The binder covers a stretch of β-strands on VPS26, retromer complex component B, from Neognathae, where isoleucines and aromatic side chains lie among arginines and polar amides. The binder is a nanobody, and residues are numbered sequentially along each chain, not by an antibody scheme. All structures and binding effects described here are predicted; none is measured.

Target sequence: KDLARPGEFTQSQTFDFEFTHVEKPYESYTGQNVKLRYFLRATVSRRLNDVVKEMDIVVHTLSTYPELNSSIKMEVGIEDCLHIEFEYNKSKYHLKDVIVGKIYFLLVRIKIKHMEIDIIKRETTGTGPNVYHENDTIAKYEIMDGAPVRGESIPIRLFLAGYELTPTMRDINKKFSVRYYLNLVLIDEEERRYFKQQEVVLWRKGDIVRKSMSHQAAIASQRFEGTSSHTEAKTPSQPAENNGRQ

Starting binder sequence: EVQLVESGGGVVQPGRSLRLSCAASGFTLSENAIHWVRQAPGKGLEWIGYIIPFGETGYNPSLKSLVTISRDDSTNTLYLQMNSLRAEDTAIYYCAKAYENVAAPGGIDFLAYWGKGTLVTVSS

Predicted starting complex, target first:
């Protein structure tokens, strides 16, 4: 959007602008190999060098509680040595939620010295034959201290509020994904690791009130002030992509 | 049906490098622990290393500087890169997995699914 005609500016001027109904289909995201930014860019076009200033805008996607949110039940078994059944109470959690679950020991003929749940973030970039995954362990949560016995049921309570988490993002603009996994890990006295991963969906809970549509309109009506000349502002909407198989 | 198919073996000169492949079907490599094991002529099985979900690897200490395990999740293929090959590296090389996800240094006794192997001969 052009804010002024070409010419000479000898004094500070203020120009009003408005972008209405800006489409913001995705949340802002900064990862190890990927950035998705929203920003306003003001450009003063000059003969030799343009003057460019940018202002970043953080966009969050807010949701409410999902209608379908079934528990997850899984088993891990090693013939004649270990047999467990475990459960997470939901498949979808908000970023400040508590993961509640339990582990049942159906057969334990080995001594387990350690159990934990890892929260793993997987950032995926690219498509087809040029896909790259970056995994990041966000947290390790110790479940117990002491060896379980047959028939024992051990509770899980993992508070997500203590970690810097972002929502699950799937197939964003056909360029990247951010997915989360819970990885149950057991370690026995012989240092054998037994593990089972399970994908979960994370979402950002909003402080939703009856005025949510008015709030979106108010955010879109932002105003710049400052040193401005021939200024060009454009609609922010630019997914970032890191191309590489490394 | 779980299947593992090794390839890339053959005759190679000492000091050279070779990359073996293991094509997996019937399960997803990125969700499982997978191991490389070899058997030299007239010898027992020797564990080489593993890769587990999310990419952590572990290696036989005697081979650690000579091998690298990796995988390509888009093709569901496991790799073993071997460098500075010596005559004692002549062996049938296998990829293998347990019935469940288990990873342990030196652990072979829990591996349940094996490929047919690929022969590597290091000879001048």
């Amino acid at each position: 959007k052009d804010l002024a005609r070409p010419g000479e500016f000898t004094q500070s001027q203020t120009f009003d602008f408005e972008f209405t109904h800006v489409e913001k289909p995705y949340e802002s995201y900064t990862g190890q190999n990927v950035k998705l930014r929203y920003f306003l860019r003001a450009t003063v076009s000059r003969r030799l060098n343009d003057v460019v200033k940018e202002m970043d805008i953080v966009v969050h996607t807010l949701s409410t509680y999902p209608e379908l949110n079934s528990s997850i039940k899984m088993e891990v078994g090693i013939e004649d040595c270990l047999h467990i059944e475990f459960e997470y109470n939901k498949s979808k959690y908000h970023l400040k939620d508590v993961i509640v679950g339990k582990i049942y020991f159906l057969l334990v003929r080995i001594k387990i010295k350690h159990m934990e749940i890892d929260i793993i973030k997987r950032e995926t970039t690219g498509t087809g034959p040029n896909v790259y995954h970056e995994n990041d362990t966000i947290a390790k949560y110790e479940i117990m201290d002491g060896a379980p016995v047959r028939g024992e049921s051990i509770p899980i309570r993992l508070f997500l509020a203590g970690y810097e988490l972002t929502p699950t993002m799937r197939d964003i603009n056909k360029k990247f994904s951010v997915r989360y996994y819970l990885n149950l890990v057991l370690i026995d006295e012989e240092e054998r690791r037994y593990f089972k991963q399970q994908e979960v969906v994370l979402w950002r809970k909003g402080d939703i009130v009856r005025k949510s549509m008015s709030h979106q309109a108010a955010i879109a009506s932002q105003r710049f002030e400052g040193t401005s000349s021939h200024t060009e502002a454009k609609t922010p909407s630019q997914p970032a992509e890191n191309n590489g198989r490394q | 049906e779980v299947q593992l198919v090794e390839s890339g073996g053959g005759v190679v000169q000492p000091g050279r490098s070779l990359r073996l492949s293991c094509a997996a079907s019937g399960f997803t490599l990125s969700e499982n622990a997978i191991h490389w094991v070899r058997q030299a002529p007239g010898k027992g099985l020797e564990w080489i290393g593993y890769i587990i979900p999310f990419g952590e690897t572990g290696y036989n200490p005697s081979l650690k500087s000579l091998v690298t395990i990796s995988r390509d999740d888009s093709t569901n293929t496991l790799y073993l890169q071997m460098n500075s090959l010596r005559a004692e590296d002549t062996a049938i090389y296998y990829c293998a997995k347990a019935y469940e996800n288990v990873a342990a240094p030196g652990g072979i006794d829990f591996l349940a699914y094996w490929g047919k192997g690929t022969l590597v001969t290091v000879s001048s």

At the start, the binder's CDR3 pairs backbone to backbone with a target strand, N101 with target F195 and A103 with target R193. In CDR2, I52 and P53 rest against target F195, while F54 lies on a patch around target I120 and Y181. Salt bridges join binder E56 to target R193 and binder D109 to target R192. Each design mutates the parent, meaning the best binder so far.

The first design carries S30A/F54L and is predicted to bind more weakly than the parent. In CDR1, S30 only grazes target R122 and Q197, whereas F54 contacts target I120, R122, N135, Y181, N183 and Q197. Losing the aromatic ring is the likelier cause, but the mutant cannot be placed reliably on the target and neither mutation is tested alone.

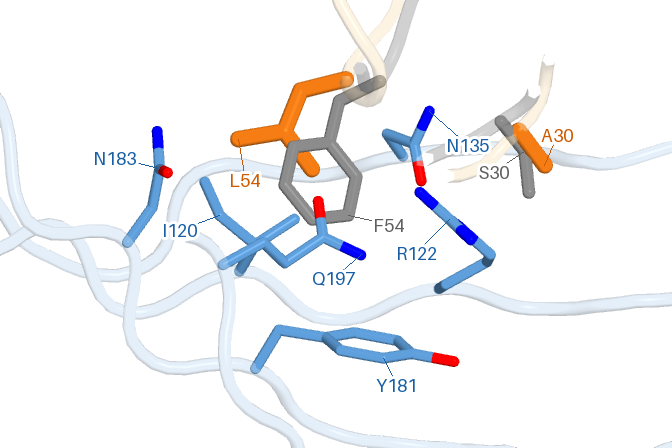
S30A/F54L near target I120, Y181 and Q197, with old side chains gray, new ones orange and target residues blue. The close-ups each come from a single predicted structure, whose polar contacts are dashed; the text follows the consensus of the predictions, so the two can differ.

G55D yields a binder expected to grip the target far more firmly than the parent. This CDR2 glycine has no lasting contact, while aspartate forms a salt bridge with target R122 and a hydrogen bond to target N135. Target R122 also loses its contact with binder F54 and pairs with framework D73, which leaves target H133. Bringing negative charge to the arginine probably explains the gain. This design becomes the parent.

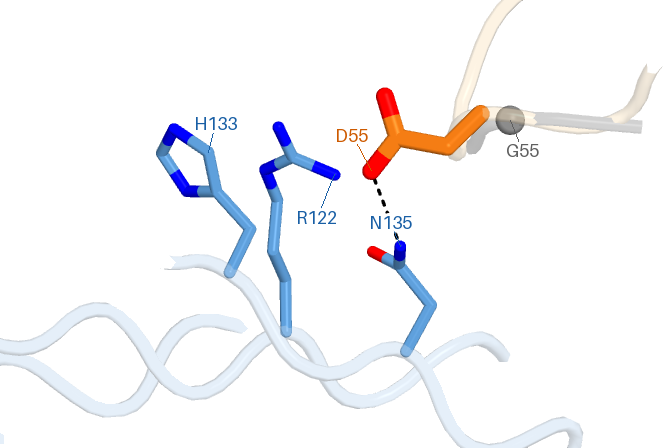
G55D with target R122, H133 and N135.

With V102I, predicted affinity is essentially neither gained nor lost. Either CDR3 side chain sits against target I78 and Y194, so the extra carbon reaches no new partner. Binder E100 picks up a hydrogen bond to the backbone of target G77, without evident benefit. The parent keeps valine.

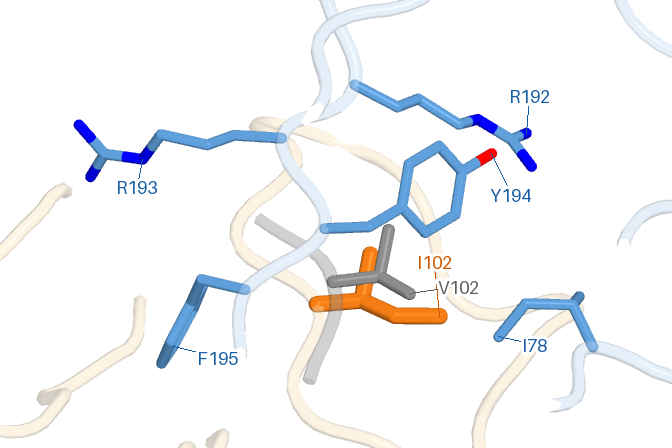
V102I with target I78 and Y194.

The computed verdict on E31D/E100A is improved binding. In CDR1, E31 leans on target Q197, whereas D31 hydrogen-bonds to it through its backbone. In CDR3, alanine keeps the contact with target I78 and gives up target G77. Binder A103 settles against target R193, while binder F54 leaves target N183 and binder D73 loses its bridge to target R122. The new hydrogen bond may help, as may removing a charge beside an isoleucine, but their shares cannot be separated. Both mutations are carried forward.

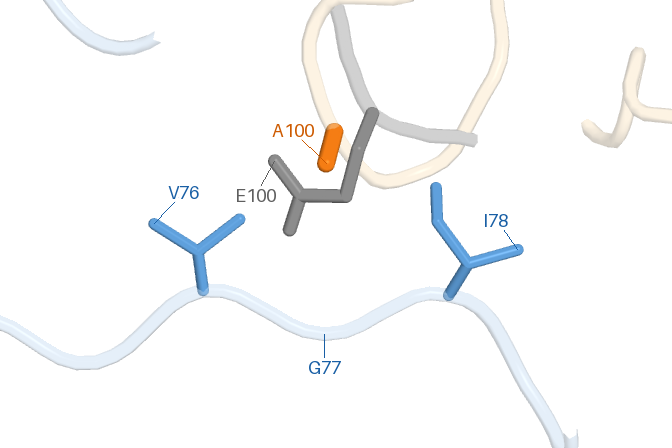
E100A with target V76, G77 and I78.

With A103Y in place, the target is predicted to be engaged about as well as by the parent. The backbone pairing with target R193 survives and the ring reaches target F195, but binder E56 loses its salt bridge to that arginine. Binder D109 also nears the like-charged target E190, while binder R71 parts from target R122. These changes may cancel out, and alanine stays.

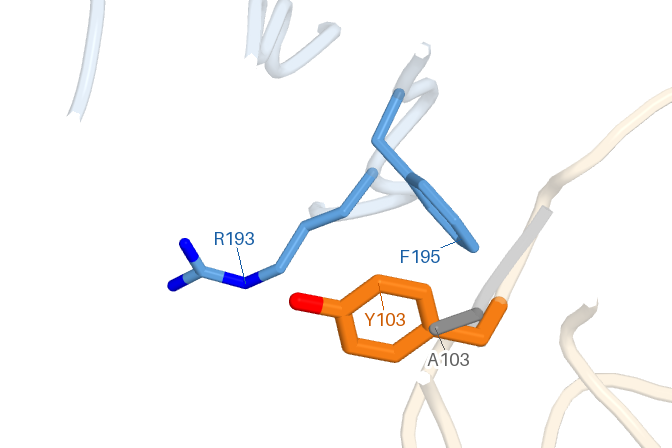
A103Y with target R193 and F195.

The next design, Y99P, binds more strongly than the parent in the prediction. The CDR3 tyrosine lies against target E79, whereas proline merely brushes target G77. The contacts do not explain the gain, though proline may stiffen the loop in a suitable shape. Y99P joins the parent.

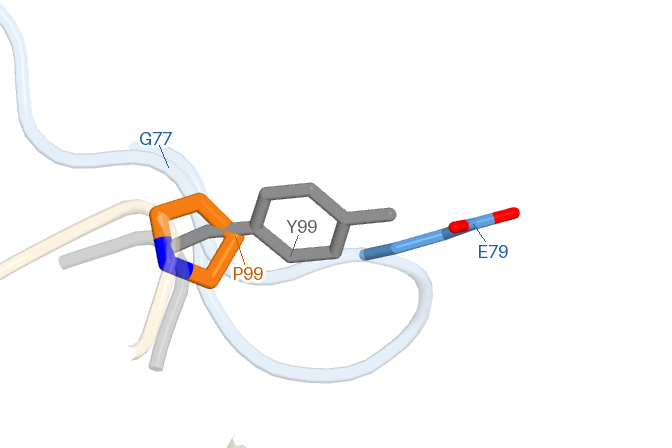
Y99P with target G77 and E79.

V102I, on this newer parent, yields a binder modelled to hold the target about as firmly. Valine now touches only target Y194. Isoleucine adds target I78, but the salt bridge from binder D109 to target R192 disappears. The mutation is again left out.

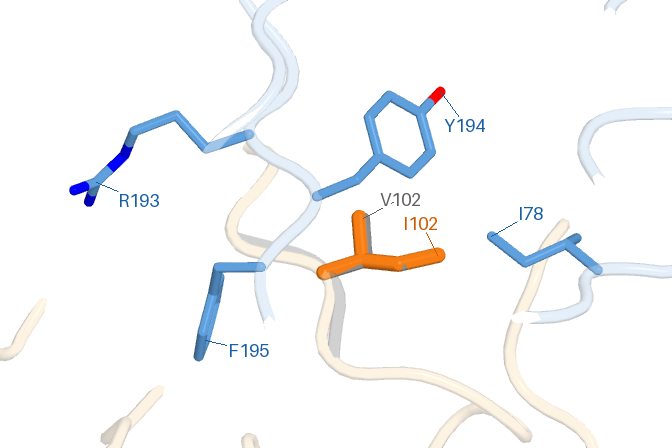
V102I in the newer parent, with target I78, Y194 and F195.

As a result of E56Y, much predicted affinity is lost. The CDR2 glutamate pairs with target R193, while the uncharged tyrosine finds no stable partner. Binder D31 also loses its backbone hydrogen bond to target Q197, and binder A103 its packing against target R193. Since A103Y breaks the same salt bridge at no net cost, these wider changes may contribute. The parent is unchanged.

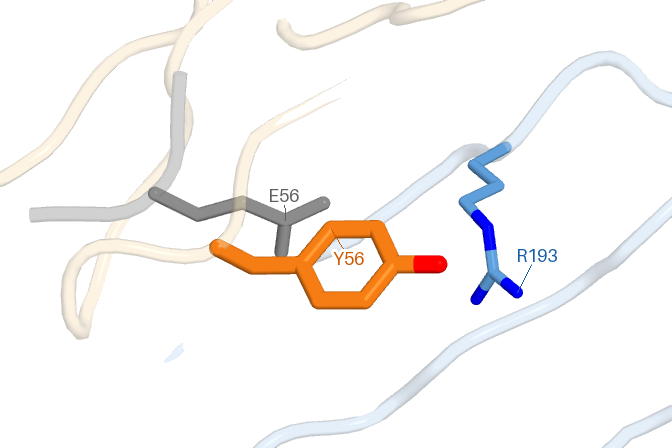
E56Y with target R193.

For F54Y, the predicted verdict is sharply worsened binding. Tyrosine still touches target I120 and N135 and hydrogen-bonds to target Q197, but loses target R122 and Y181 and the backbone hydrogen bond to N135. Next door, binder D55 loses its salt bridge, and the same D31 and A103 contacts lapse. The hydroxyl seems to unseat the ring and disturb its neighbours, so phenylalanine stays.

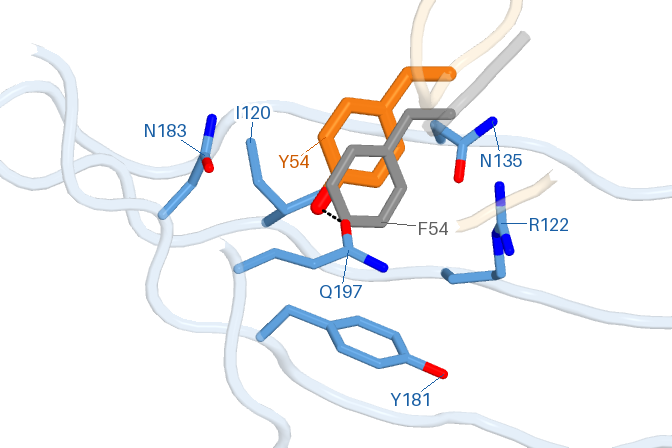
F54Y with target I120, R122, N135, Y181 and Q197.

With F110W in place, modelled engagement is far worse than the parent's. This CDR3 phenylalanine hardly reaches target R192, while tryptophan presses against target I78, C81 and R192, and binder D109 loses its salt bridge. The larger ring may crowd the loop, but the contacts alone do not account for so large a drop. F110 is retained.

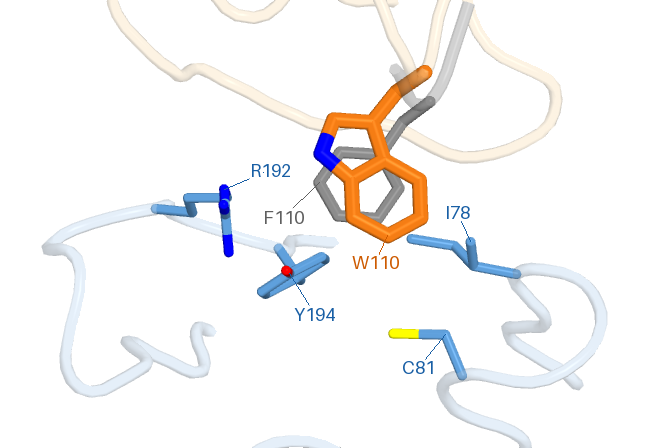
F110W with target I78, C81 and R192.

The design carrying A104D/F110D is expected to bind far more weakly than the parent. Binder D104 touches target R192, as alanine does, but forms no salt bridge, and binder D110 makes no persistent contact. Binder F54 loses target R122, and the D31 and A103 contacts lapse again, despite some gains elsewhere. Unpaired acids close to binder D109 may be costly, though neither mutation can be singled out. Both are dropped.

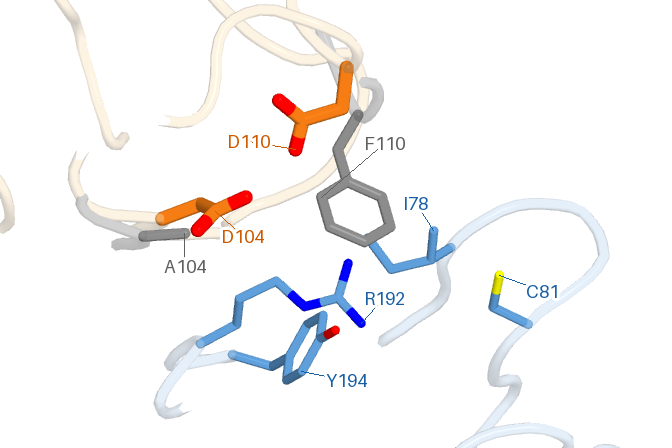
A104D/F110D with target I78, R192 and Y194.

P53E yields a binder whose computed grip is much looser than the parent's. Proline lies against target F195 and Q197, and glutamate keeps only Q197. Binder V102 replaces A100 against target I78, and the D31 and A103 contacts go as before. A flexible, charged side chain is probably a poor substitute beside an aromatic ring. The parent stands.

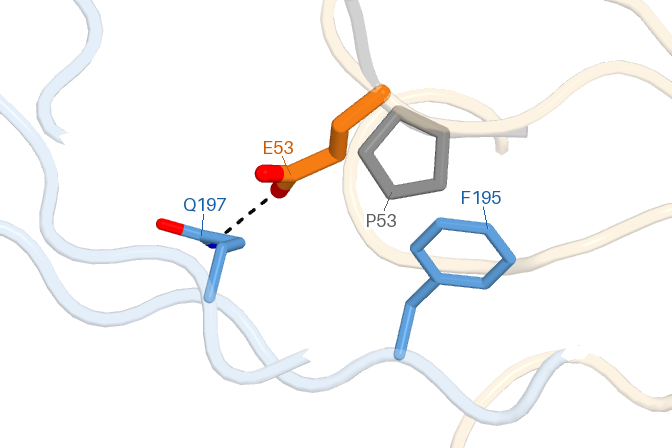
P53E with target F195 and Q197.

P53S brings a large loss of predicted affinity. Serine only skims target N183, F195 and Q197, binder F54 trades target R122 for N183, and the D31 and A103 contacts are lost once more. Because a small neutral residue also fares badly, proline's nonpolar surface or rigidity likely matters. Proline is kept.

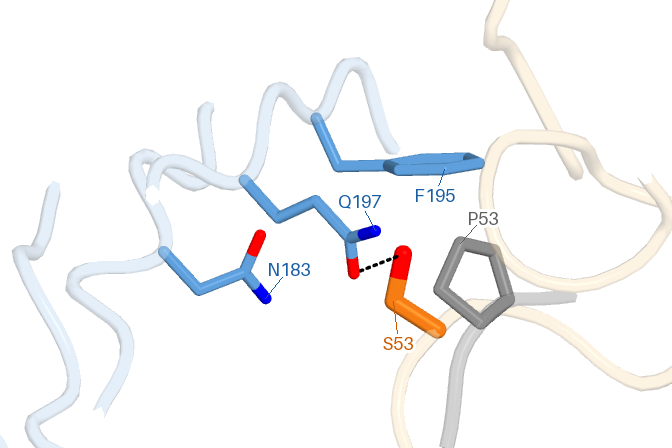
P53S with target N183, F195 and Q197.

The modelled verdict on D109T is roughly steady binding. Threonine gives up the CDR3 salt bridge to target R192, while binder F110 comes to rest on target Y194. The bridge appears replaceable, so its loss alone is unlikely to explain F110W. The parent keeps aspartate.

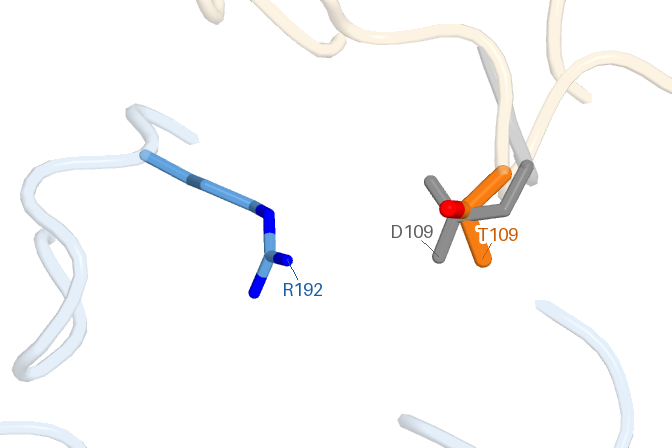
D109T with target R192.

The best design of the series carries E31D/G55D/Y99P/E100A. It is predicted to bind far better than the start, and its interface is modelled with confidence.

Final binder sequence: EVQLVESGGGVVQPGRSLRLSCAASGFTLSDNAIHWVRQAPGKGLEWIGYIIPFDETGYNPSLKSLVTISRDDSTNTLYLQMNSLRAEDTAIYYCAKAPANVAAPGGIDFLAYWGKGTLVTVSS

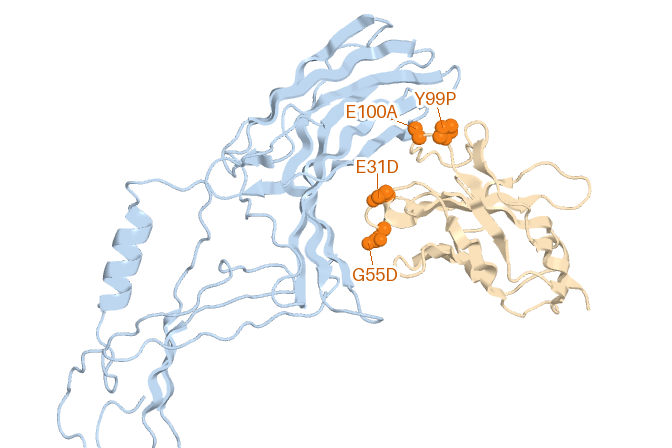
The whole final complex, with the target pale blue, the binder pale orange and side chains that differ from the start as orange spheres.

The predictions favor a closely fitted CDR2: proline at 53 against target F195, phenylalanine at 54 on the patch around target I120 and Y181, and acids at 55 and 56 facing target R122 and R193. In CDR3, the favored binder pairs the backbone of 101 and 103 with the target strand, has an aliphatic side chain at 102 against target Y194, and carries proline at 99. Binder D31 and A100 are supported only as a pair.

Binder positions 102, 103 and 109 tolerate the substitutions tried without predicted gain. The predictions argue against polar replacements at 53, tyrosine at 54 or 56, tryptophan at 110, aspartates at 104 and 110 together and, less certainly, leucine at 54. On this surface they reward an added acid where it actually pairs with an arginine, and give no reward for extra bulk that simply touches more of the target.